User: The target is N-(5'-phosphoribosyl)anthranilate isomerase from Verrucomicrobiota: MVNGIQFKVCGLTRARDAQAAAEAGADFLGFIFYPQSPRKIRLESYRTIQERLPGVPKVAVSVAPDLYTLSQLEGADFDYFQIHFPIGLSEEVAAWSRLVGKERLWLAPKIPPGVSFNPALLELADGVLWDAFKADEKSFGGTGMKSDWESFREMSAQYPEKRWVLAGGISPENAGEAIAATGAKCLDFNSSLEIEPGIKDLERIAQVRVSLMGHVR

The starting minibinder is: QDDDEADESEEYQQRYQALSRKFFKRFQEMNEEYDEDDDHDHDHDHDYDYDDFDELWAEFFAEFRKLLEQQ

In silico complex, binder last:
């Protein structure tokens, strides 16, 4: 936590990068177990570095896992499970919640513009990682739909007892703007901290702390 | 005549959920594929400032956009 803002560093593959994140004040460390991610880590590789990781909560990140895959991650001593999925899959969310426990589940729905997140799902999870697909001027340009940051602000204000993590292109350079626009108390950093996918730039990680310390409340 | 918007909303919801389930199944299939070396030559362009894990998300949004245009 830095200046009252929590943050997560995601896409970690090396103990050195995880240690740098902890030194910068990260509250969560994310590891991606999705084969198609350029930032993936295999569970076997995770176990080879596990004893060298700092004492910061660990988040297993996956995309649309089947229950067998999720059960293997659940058995690997993670604190939270962040699951990415297409919006509208309430039965799948309920099954994940039963398997890992709602207090450890983070929902990361992919929400197209003009679609509302169903707040009934919050009863099944600890929180939501809101992957703000920055108004995608390429895909939906000129439609006048609400920005993902505005939607985050509205939802997080209505359910302040839940954990709300703002993600999607968050960087040391835009973190202050993102906080001011959304009221976010927790940010997720991933690709903006990298030299290349899965390899963090230690100077960029340190810059997160500098940027958050300079944020005016 | 007075419930036409409600009926369209239900039909839209059905189509939207069908689209989401189609892509959920495709993402699950990607979890089942063997992990080859990531070293193909890769012509990933450099969208390193995006946290996307798979180009299927772009396809999902493209199909969803077609659904919206049919409303």
């Amino acid at each position: 936590m830095v200046n009252g803002i929590q943050f997560k560093v995601c896409g970690l593959t090396r103990a050195r990068d995880a240690q740098a994140a902890a030194e910068a004040g990260a509250d969560f460390l994310g590891f991606i177990f999705y084969p198609q991610s350029p930032r993936k880590i295999r569970l076997e590789s995770y176990r080879t570095i596990q004893e060298r990781l700092p004492g910061v909560p660990k988040v297993a990140v996956s995309v649309a896992p089947d229950l067998y895959t999720l059960s293997q991650l659940e058995g690997a001593d993670f604190d939270y499970f962040q699951i990415h999925f297409p919006i509208g899959l309430s039965e799948e969310v309920a099954a994940w919640s039963r398997l890992v426990g709602k207090e450890r589940l983070w929902l990361a729905p992919k929400i197209p513009p003009g679609v509302s997140f169903n707040p009934a799902l919050l009863e099944l999870a600890d929180g939501v990682l809101w992957d703000a697909f920055k108004a995608d001027e390429k895909s939906f340009g000129g439609t006048g739909m609400k920005s993902d940051w505005e939607s985050f602000r509205e939802m997080s204000a209505q359910y302040p007892e839940k954990r709300w993590v703002l993600a999607g292109g968050i960087s040391p350079e835009n973190a202050g703007e993102a906080i001011a626009a959304t009221g976010a108390k927790c940010l997720d950093f991933n690709s903006s901290l990298e030299i290349e996918p899965g390899i963090k730039d230690l100077e960029r990680i340190a810059q997160v702390r500098v940027s958050l310390m300079g944020h005016v409340r | 005549q007075d419930d036409d918007e409600a009926d369209e909303s239900e039909e839209y919801q059905q189509r939207y959920q069908a689209l989401s389930r189609k892509f959920f199944k495709r993402f699950q299939e990607m979890n089942e594929e063997y992990d080859e070396d990531d070293d193909h030559d890769h012509d990933h362009d450099h969208d390193y400032d995006y946290d996307d894990f798979d180009e299927l998300w772009a396809e999902f949004f493209a199909e969803f956009r077609k659904l919206l245009e049919q409303q």

Where do they meet?

Expert: Two binder helices cover a largely nonpolar target surface around Val63, Pro86 and Pro112, bordered by the loop carrying Tyr34 and Gln36. Every structure and outcome here is a prediction, untested by experiment.

User: What happens with binder substitutions Phe24 to Val, Tyr50 to Phe, Phe60 to Ala and Phe64 to Leu?

Expert: The candidate ranks far worse, with no reliable placement. Phe24 originally nestles among the target's Ala64, Pro86, Leu89, Glu92 and Trp96, while Phe60 and Phe64 cover its Pro112. Shrinking all three probably hollows out the interface.

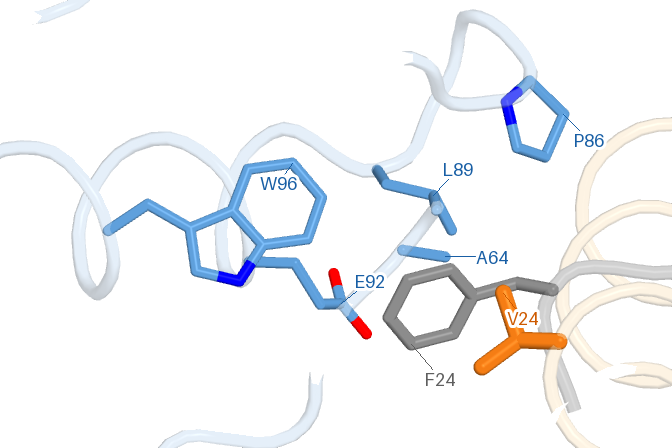
Phe24 to Val near target Pro86, Leu89 and Trp96, with the old side chain gray, the new orange and target residues blue. Each close-up shows one of several predicted models, with close polar atoms joined by dashes; the text counts only contacts that most of the models share.

User: And Met30 to Tyr, Tyr48 to Leu and Arg65 to Ile?

Expert: These are predicted to diminish binding. Tyr30 still touches target Gln36 but loses methionine's backbone hydrogen bond there and its contact with target Tyr34. Leu48 leaves the target's Pro197, and Ile65 its Ser139 and Phe140. Any of these losses could matter.

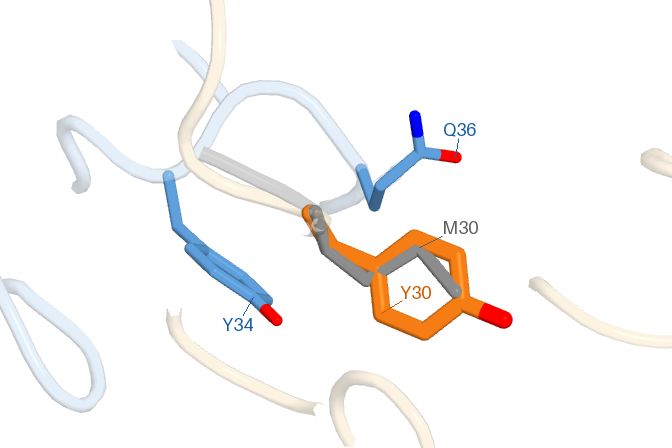
Met30 to Tyr beside target Tyr34 and Gln36.

User: Phe24 to Ile, Tyr50 to Lys and Phe61 to Leu?

Expert: The candidate underperforms badly in silico and cannot be placed with confidence. Phe61, on the second helix, normally lies against the target's Lys110, Ile111, Pro112, Phe133 and Phe140. Branched aliphatic side chains may be poor replacements for two broad rings.

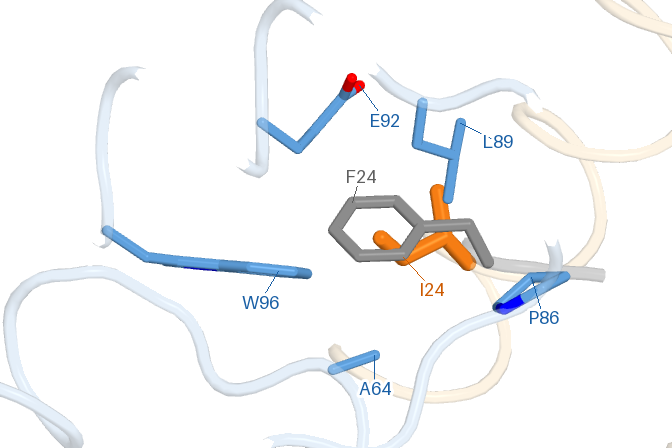
Phe24 to Ile near target Pro86, Leu89 and Trp96.

User: How about Tyr16 to Leu, Asp54 to Met, Phe60 to Leu and Leu68 to Val?

Expert: The ranking is essentially unchanged, so the start remains the running best. The binder shifts: Leu16 trades target Ile87 for Gly88, Leu60 keeps only Pro86, and Val68 moves from Phe140 to Gly114. Binder Phe64 picks up target Ile87, perhaps compensating.

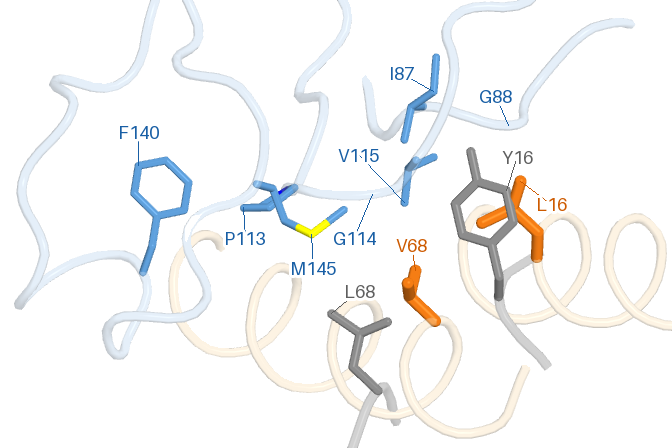
Tyr16 to Leu and Leu68 to Val near target Ile87, Gly114 and Val115.

User: Phe24 to Gly, Asn31 to Ala, Glu36 to Gln and Phe61 to Gln?

Expert: A large drop in binding is predicted, and no dependable pose emerges. Two well-embedded rings disappear, and alanine cannot reproduce Asn31's hydrogen bonds to the backbone of target Val63 and Ala64.

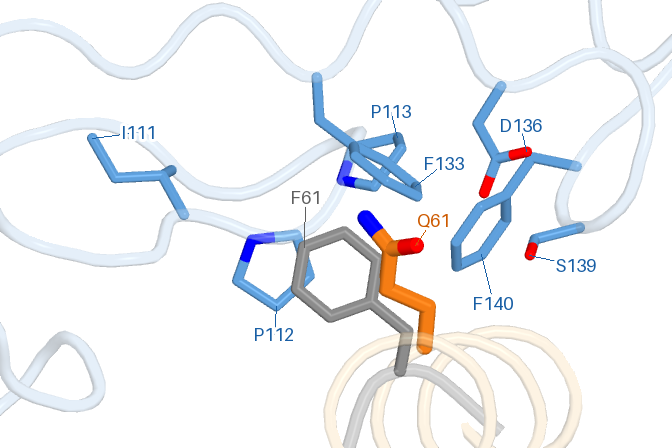
Phe61 to Gln, laid onto the earlier pose, near target Pro112 and Phe140.

User: What about Ser20 to Leu, Arg21 to Asn and Gln28 to Ile?

Expert: This ranks much worse, its placement uncertain. Leucine lacks the hydroxyl with which Ser20 bonds to target Ile87's backbone, and asparagine cannot form Arg21's salt bridge with target Glu92. The first helix seems to need its polar contacts too.

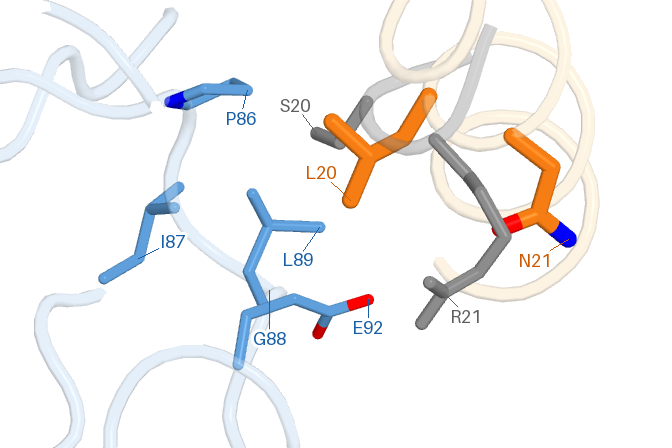
Ser20 to Leu and Arg21 to Asn near target Ile87, Leu89 and Glu92.

User: Met30 to Val, Asp49 to Leu and Phe53 to Trp?

Expert: The candidate underperforms in silico. Val30 keeps the bond to target Gln36 but loses Tyr34, while Trp53 exchanges target His84 for Gln36. The binder shifts, possibly to accommodate the larger ring.

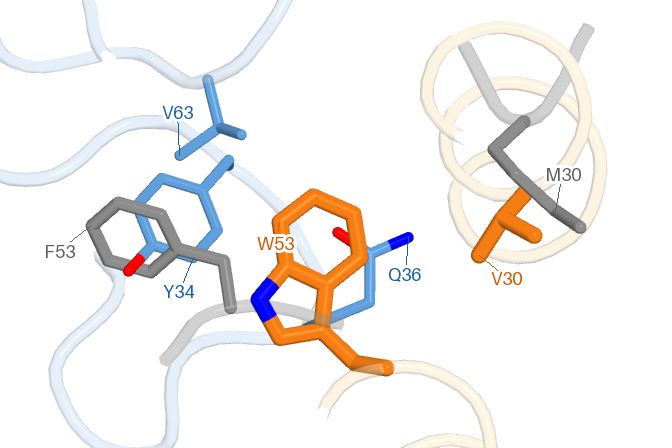
Phe53 to Trp and Met30 to Val near target Tyr34, Gln36 and Val63, with the old binder laid onto the new pose.

User: Arg21 to Asp, Gln28 to Trp, Tyr48 to Glu and Phe64 to Tyr?

Expert: Binding is predicted to diminish sharply, without a trustworthy pose. Asp21 would put a negative charge where arginine pairs with target Glu92, and Trp28 might crowd target Ala64. Tyr64 adds a hydroxyl near nonpolar target Pro112 and Val115.

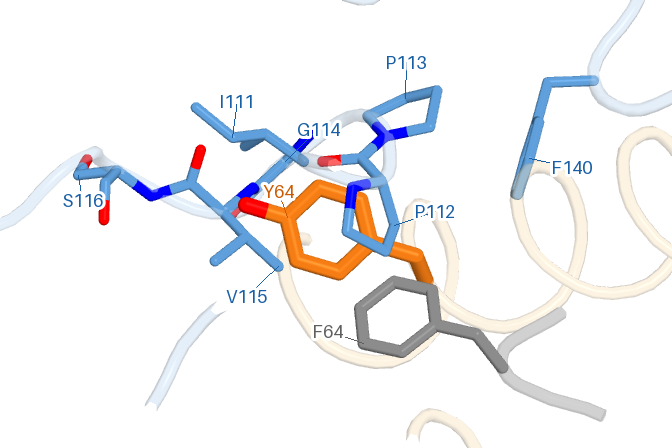
Phe64 to Tyr, laid onto the earlier pose, near target Pro112 and Val115.

User: Tyr48 to Pro, Phe64 to Leu and Arg65 to Ile?

Expert: These rank worse. Leu64 retains the target's Pro112 and Val115, but binder Phe60 slips off Pro112. Pro48 gives up target Pro197, and Ile65 keeps Phe140 without Ser139. Thinner packing is a plausible cause.

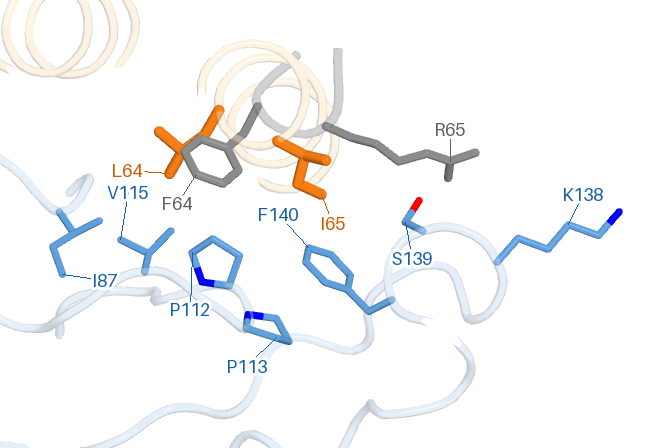
Phe64 to Leu and Arg65 to Ile near target Pro112, Val115 and Phe140.

User: Gln28 to Gly, Glu33 to Asp, Phe60 to Gly and Arg65 to Glu?

Expert: In silico, this underperforms by a wide margin and has no convincing placement. The glycines remove side chains that cover the target's Ala64, Pro86 and Pro112, and may also loosen both helices.

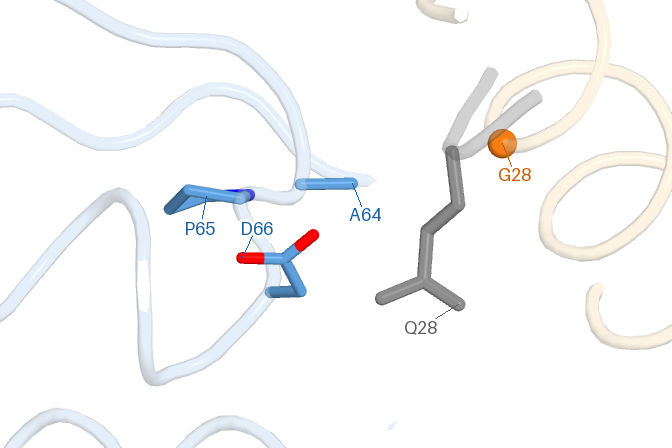
Gln28 to Gly near target Ala64, Pro65 and Asp66.

User: Asp35 to Glu, Asp51 to Tyr, Phe61 to Leu and Phe64 to Trp?

Expert: The candidate ranks far worse, and its pose is unresolved. The aspartates contribute little contact beforehand, so suspicion falls on the rings flanking target Pro112, one shrunk and the other enlarged.

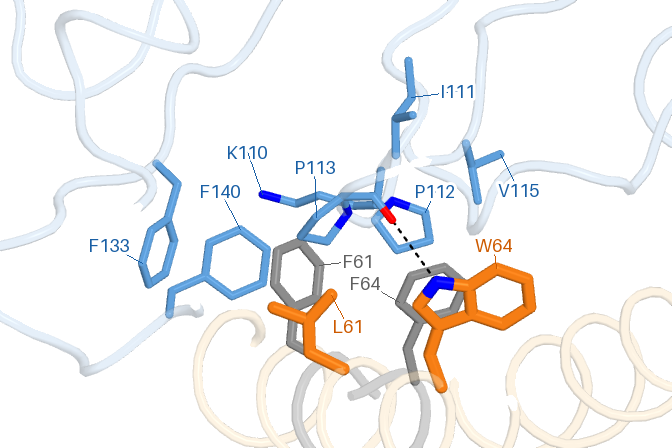
Phe61 to Leu and Phe64 to Trp around target Pro112.

User: Phe27 to Gly, Asn31 to Thr, Phe64 to Leu and Arg65 to Lys?

Expert: Predicted binding diminishes greatly, leaving no credible pose. Glycine strips away the ring covering target Val63 and Pro86, and the shorter threonine may miss the backbone groups that Asn31 reaches.

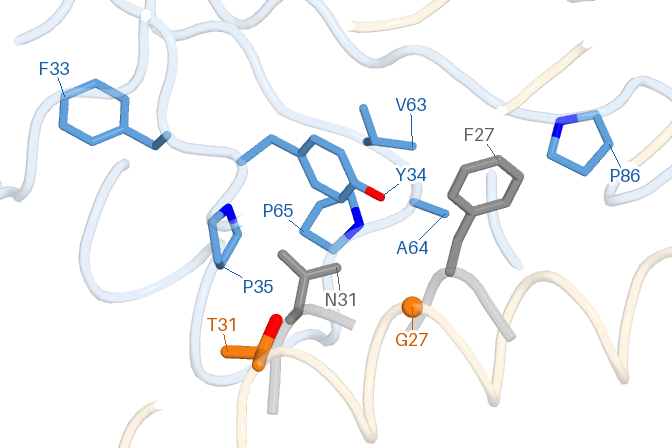
Asn31 to Thr and Phe27 to Gly near target Val63, Ala64 and Pro86.

User: Asp49 to Thr, Trp57 to Gln and Phe61 to Leu?

Expert: This underperforms heavily in silico. Trp57 rests on the target's Phe85, Pro86 and Lys110, whereas Gln57 merely grazes Lys110. Leu61 only brushes target Pro112 and Pro113, and the binder shifts. The second helix appears to depend on that aromatic bulk.

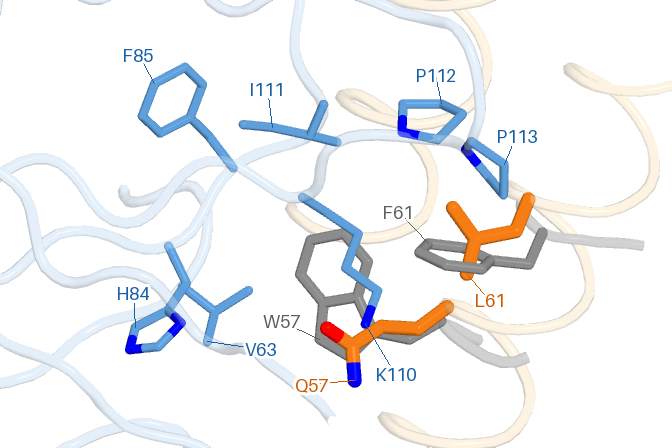
Phe61 to Leu and Trp57 to Gln near target Phe85, Lys110 and Pro112.

User: Tyr16 to Phe, Asp37 to Leu, His44 to Glu and Phe53 to Tyr?

Expert: Together they are predicted to boost binding, and the candidate becomes the running best. Tyr53 keeps target Tyr34 and gains a hydrogen bond to Gln36's backbone, suggesting that a hydroxyl suits this polar edge. Phe16 stays on target Ile87, and binder Asp38 pairs with target Arg42. Positions 37 and 44 make no lasting contact, though no substitution can be credited alone.

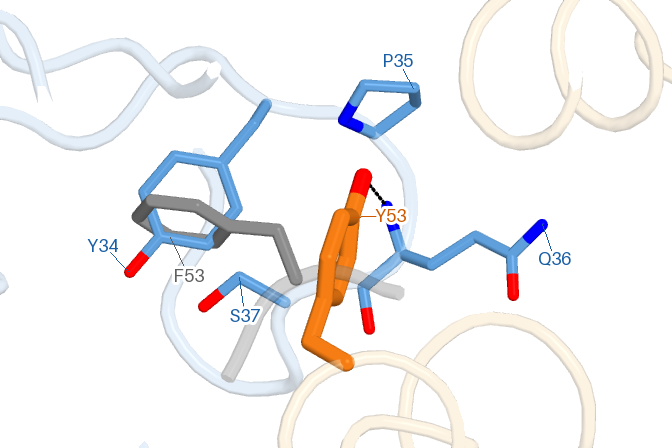
Phe53 to Tyr near target Tyr34 and Gln36, with the old binder laid onto the new pose.

User: On that background, His46 to Lys, Asp52 to Pro and Leu68 to Arg?

Expert: The candidate outperforms the running best in silico and replaces it. Where Leu68 now only skims target Pro113 and Phe140, the longer Arg68 hydrogen-bonds to Pro113's backbone. Pro52 settles against target Gln36, which aspartate just brushes, and may steady the start of the second helix. Lys46 stays clear of the target.

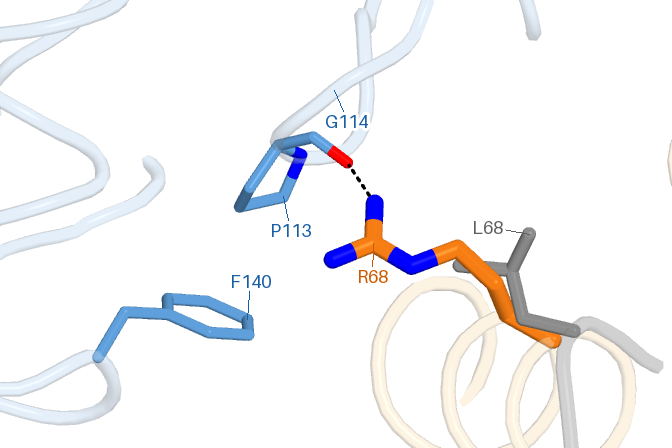
Leu68 to Arg near target Pro113, Gly114 and Phe140.

User: Next, Gln28 to Asn, Phe61 to Tyr, Phe64 to Tyr and Arg68 to Asn?

Expert: These rank worse than the running best. Asn68 loses the bond to target Pro113, probably through lack of reach. Asn28 still bonds to target Ala64 but no longer rests against it. Tyr61 leaves target Lys110 and Ile111, while Tyr64 preserves its contacts.

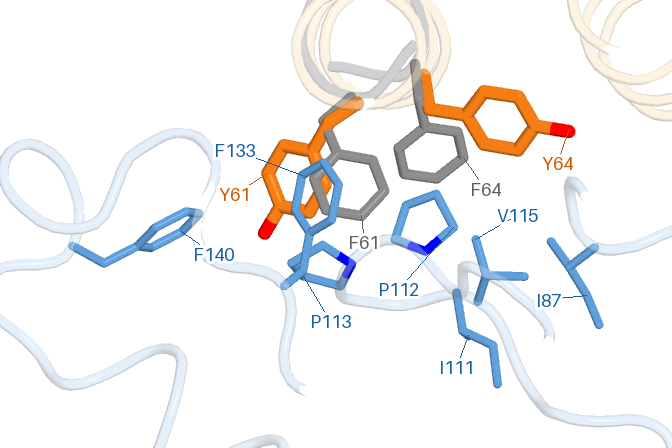
Phe61 to Tyr and Phe64 to Tyr near target Ile111, Pro112 and Val115.

User: Asp45 to Pro, Asp51 to Thr and Trp57 to Phe?

Expert: Binding is predicted to diminish. Phe57 retains tryptophan's partners, but neutral Thr51 forfeits a salt bridge with target Arg39, and binder Gln17 loses its bond to target Gly88. Those polar losses may explain the decline.

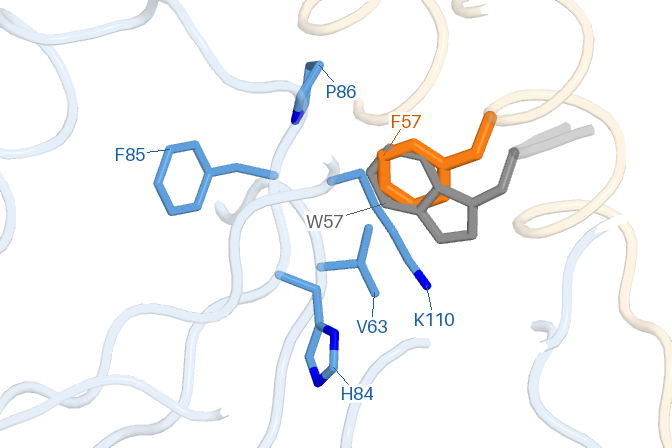
Trp57 to Phe near target Phe85, Pro86 and Lys110.

User: Ser20 to Gly, Tyr53 to Trp and Asp54 to Glu?

Expert: The candidate ranks far worse. Gly20 loses the hydrogen bond to target Ile87. Trp53 bonds to target Gln36, but no longer through its backbone, and leaves Ser37. Binder Gln17 and Gln28 also lose their bonds to the target backbone. Glu54 preserves the salt bridge with target Lys134, making it a less likely culprit.

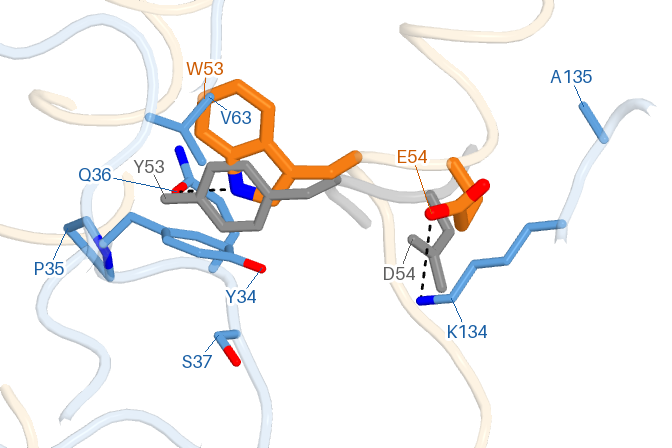
Tyr53 to Trp and Asp54 to Glu near target Gln36, Ser37 and Lys134.

User: Which design is best overall, and what does this target want?

Expert: The best carries Phe16, Leu37, Glu44, Lys46, Pro52, Tyr53 and Arg68. It ranks far better than the start, with a confidently predicted interface: QDDDEADESEEYQQRFQALSRKFFKRFQEMNEEYDELDDHDHDEDKDYDYDPYDELWAEFFAEFRKLREQQ

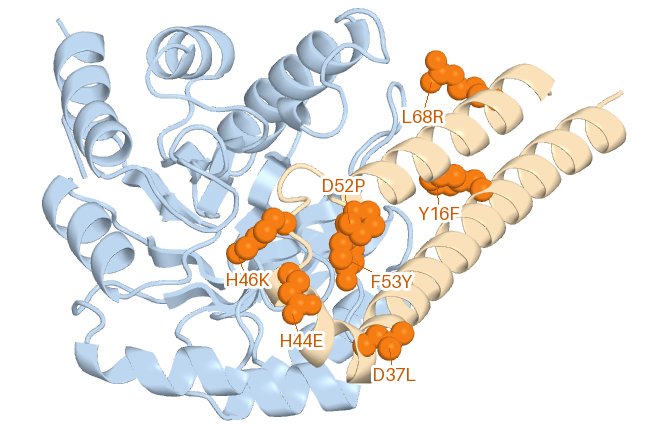
The final complex, with the target pale blue, the binder pale orange and side chains differing from the start as orange spheres.

Expert: The predictions favor an aromatic core, with binder Phe24, Phe27, Trp57, Phe60, Phe61 and Phe64 covering the surface around target Pro86 and Pro112. Around it, they favor side chains that hydrogen-bond to the target's backbone: Ser20, Gln28, Asn31, Tyr53 and Arg68. Binder Arg21, Asp51 and Asp54 supply matching charges for target Glu92, Arg39 and Lys134.

Since substitutions come in groups, individual roles remain inferences. The predictions argue against shrinking Phe24 or Phe61, putting glycine at helical contacts, placing tryptophan at position 53 and removing salt bridges, whereas leucine at position 60 can be tolerated.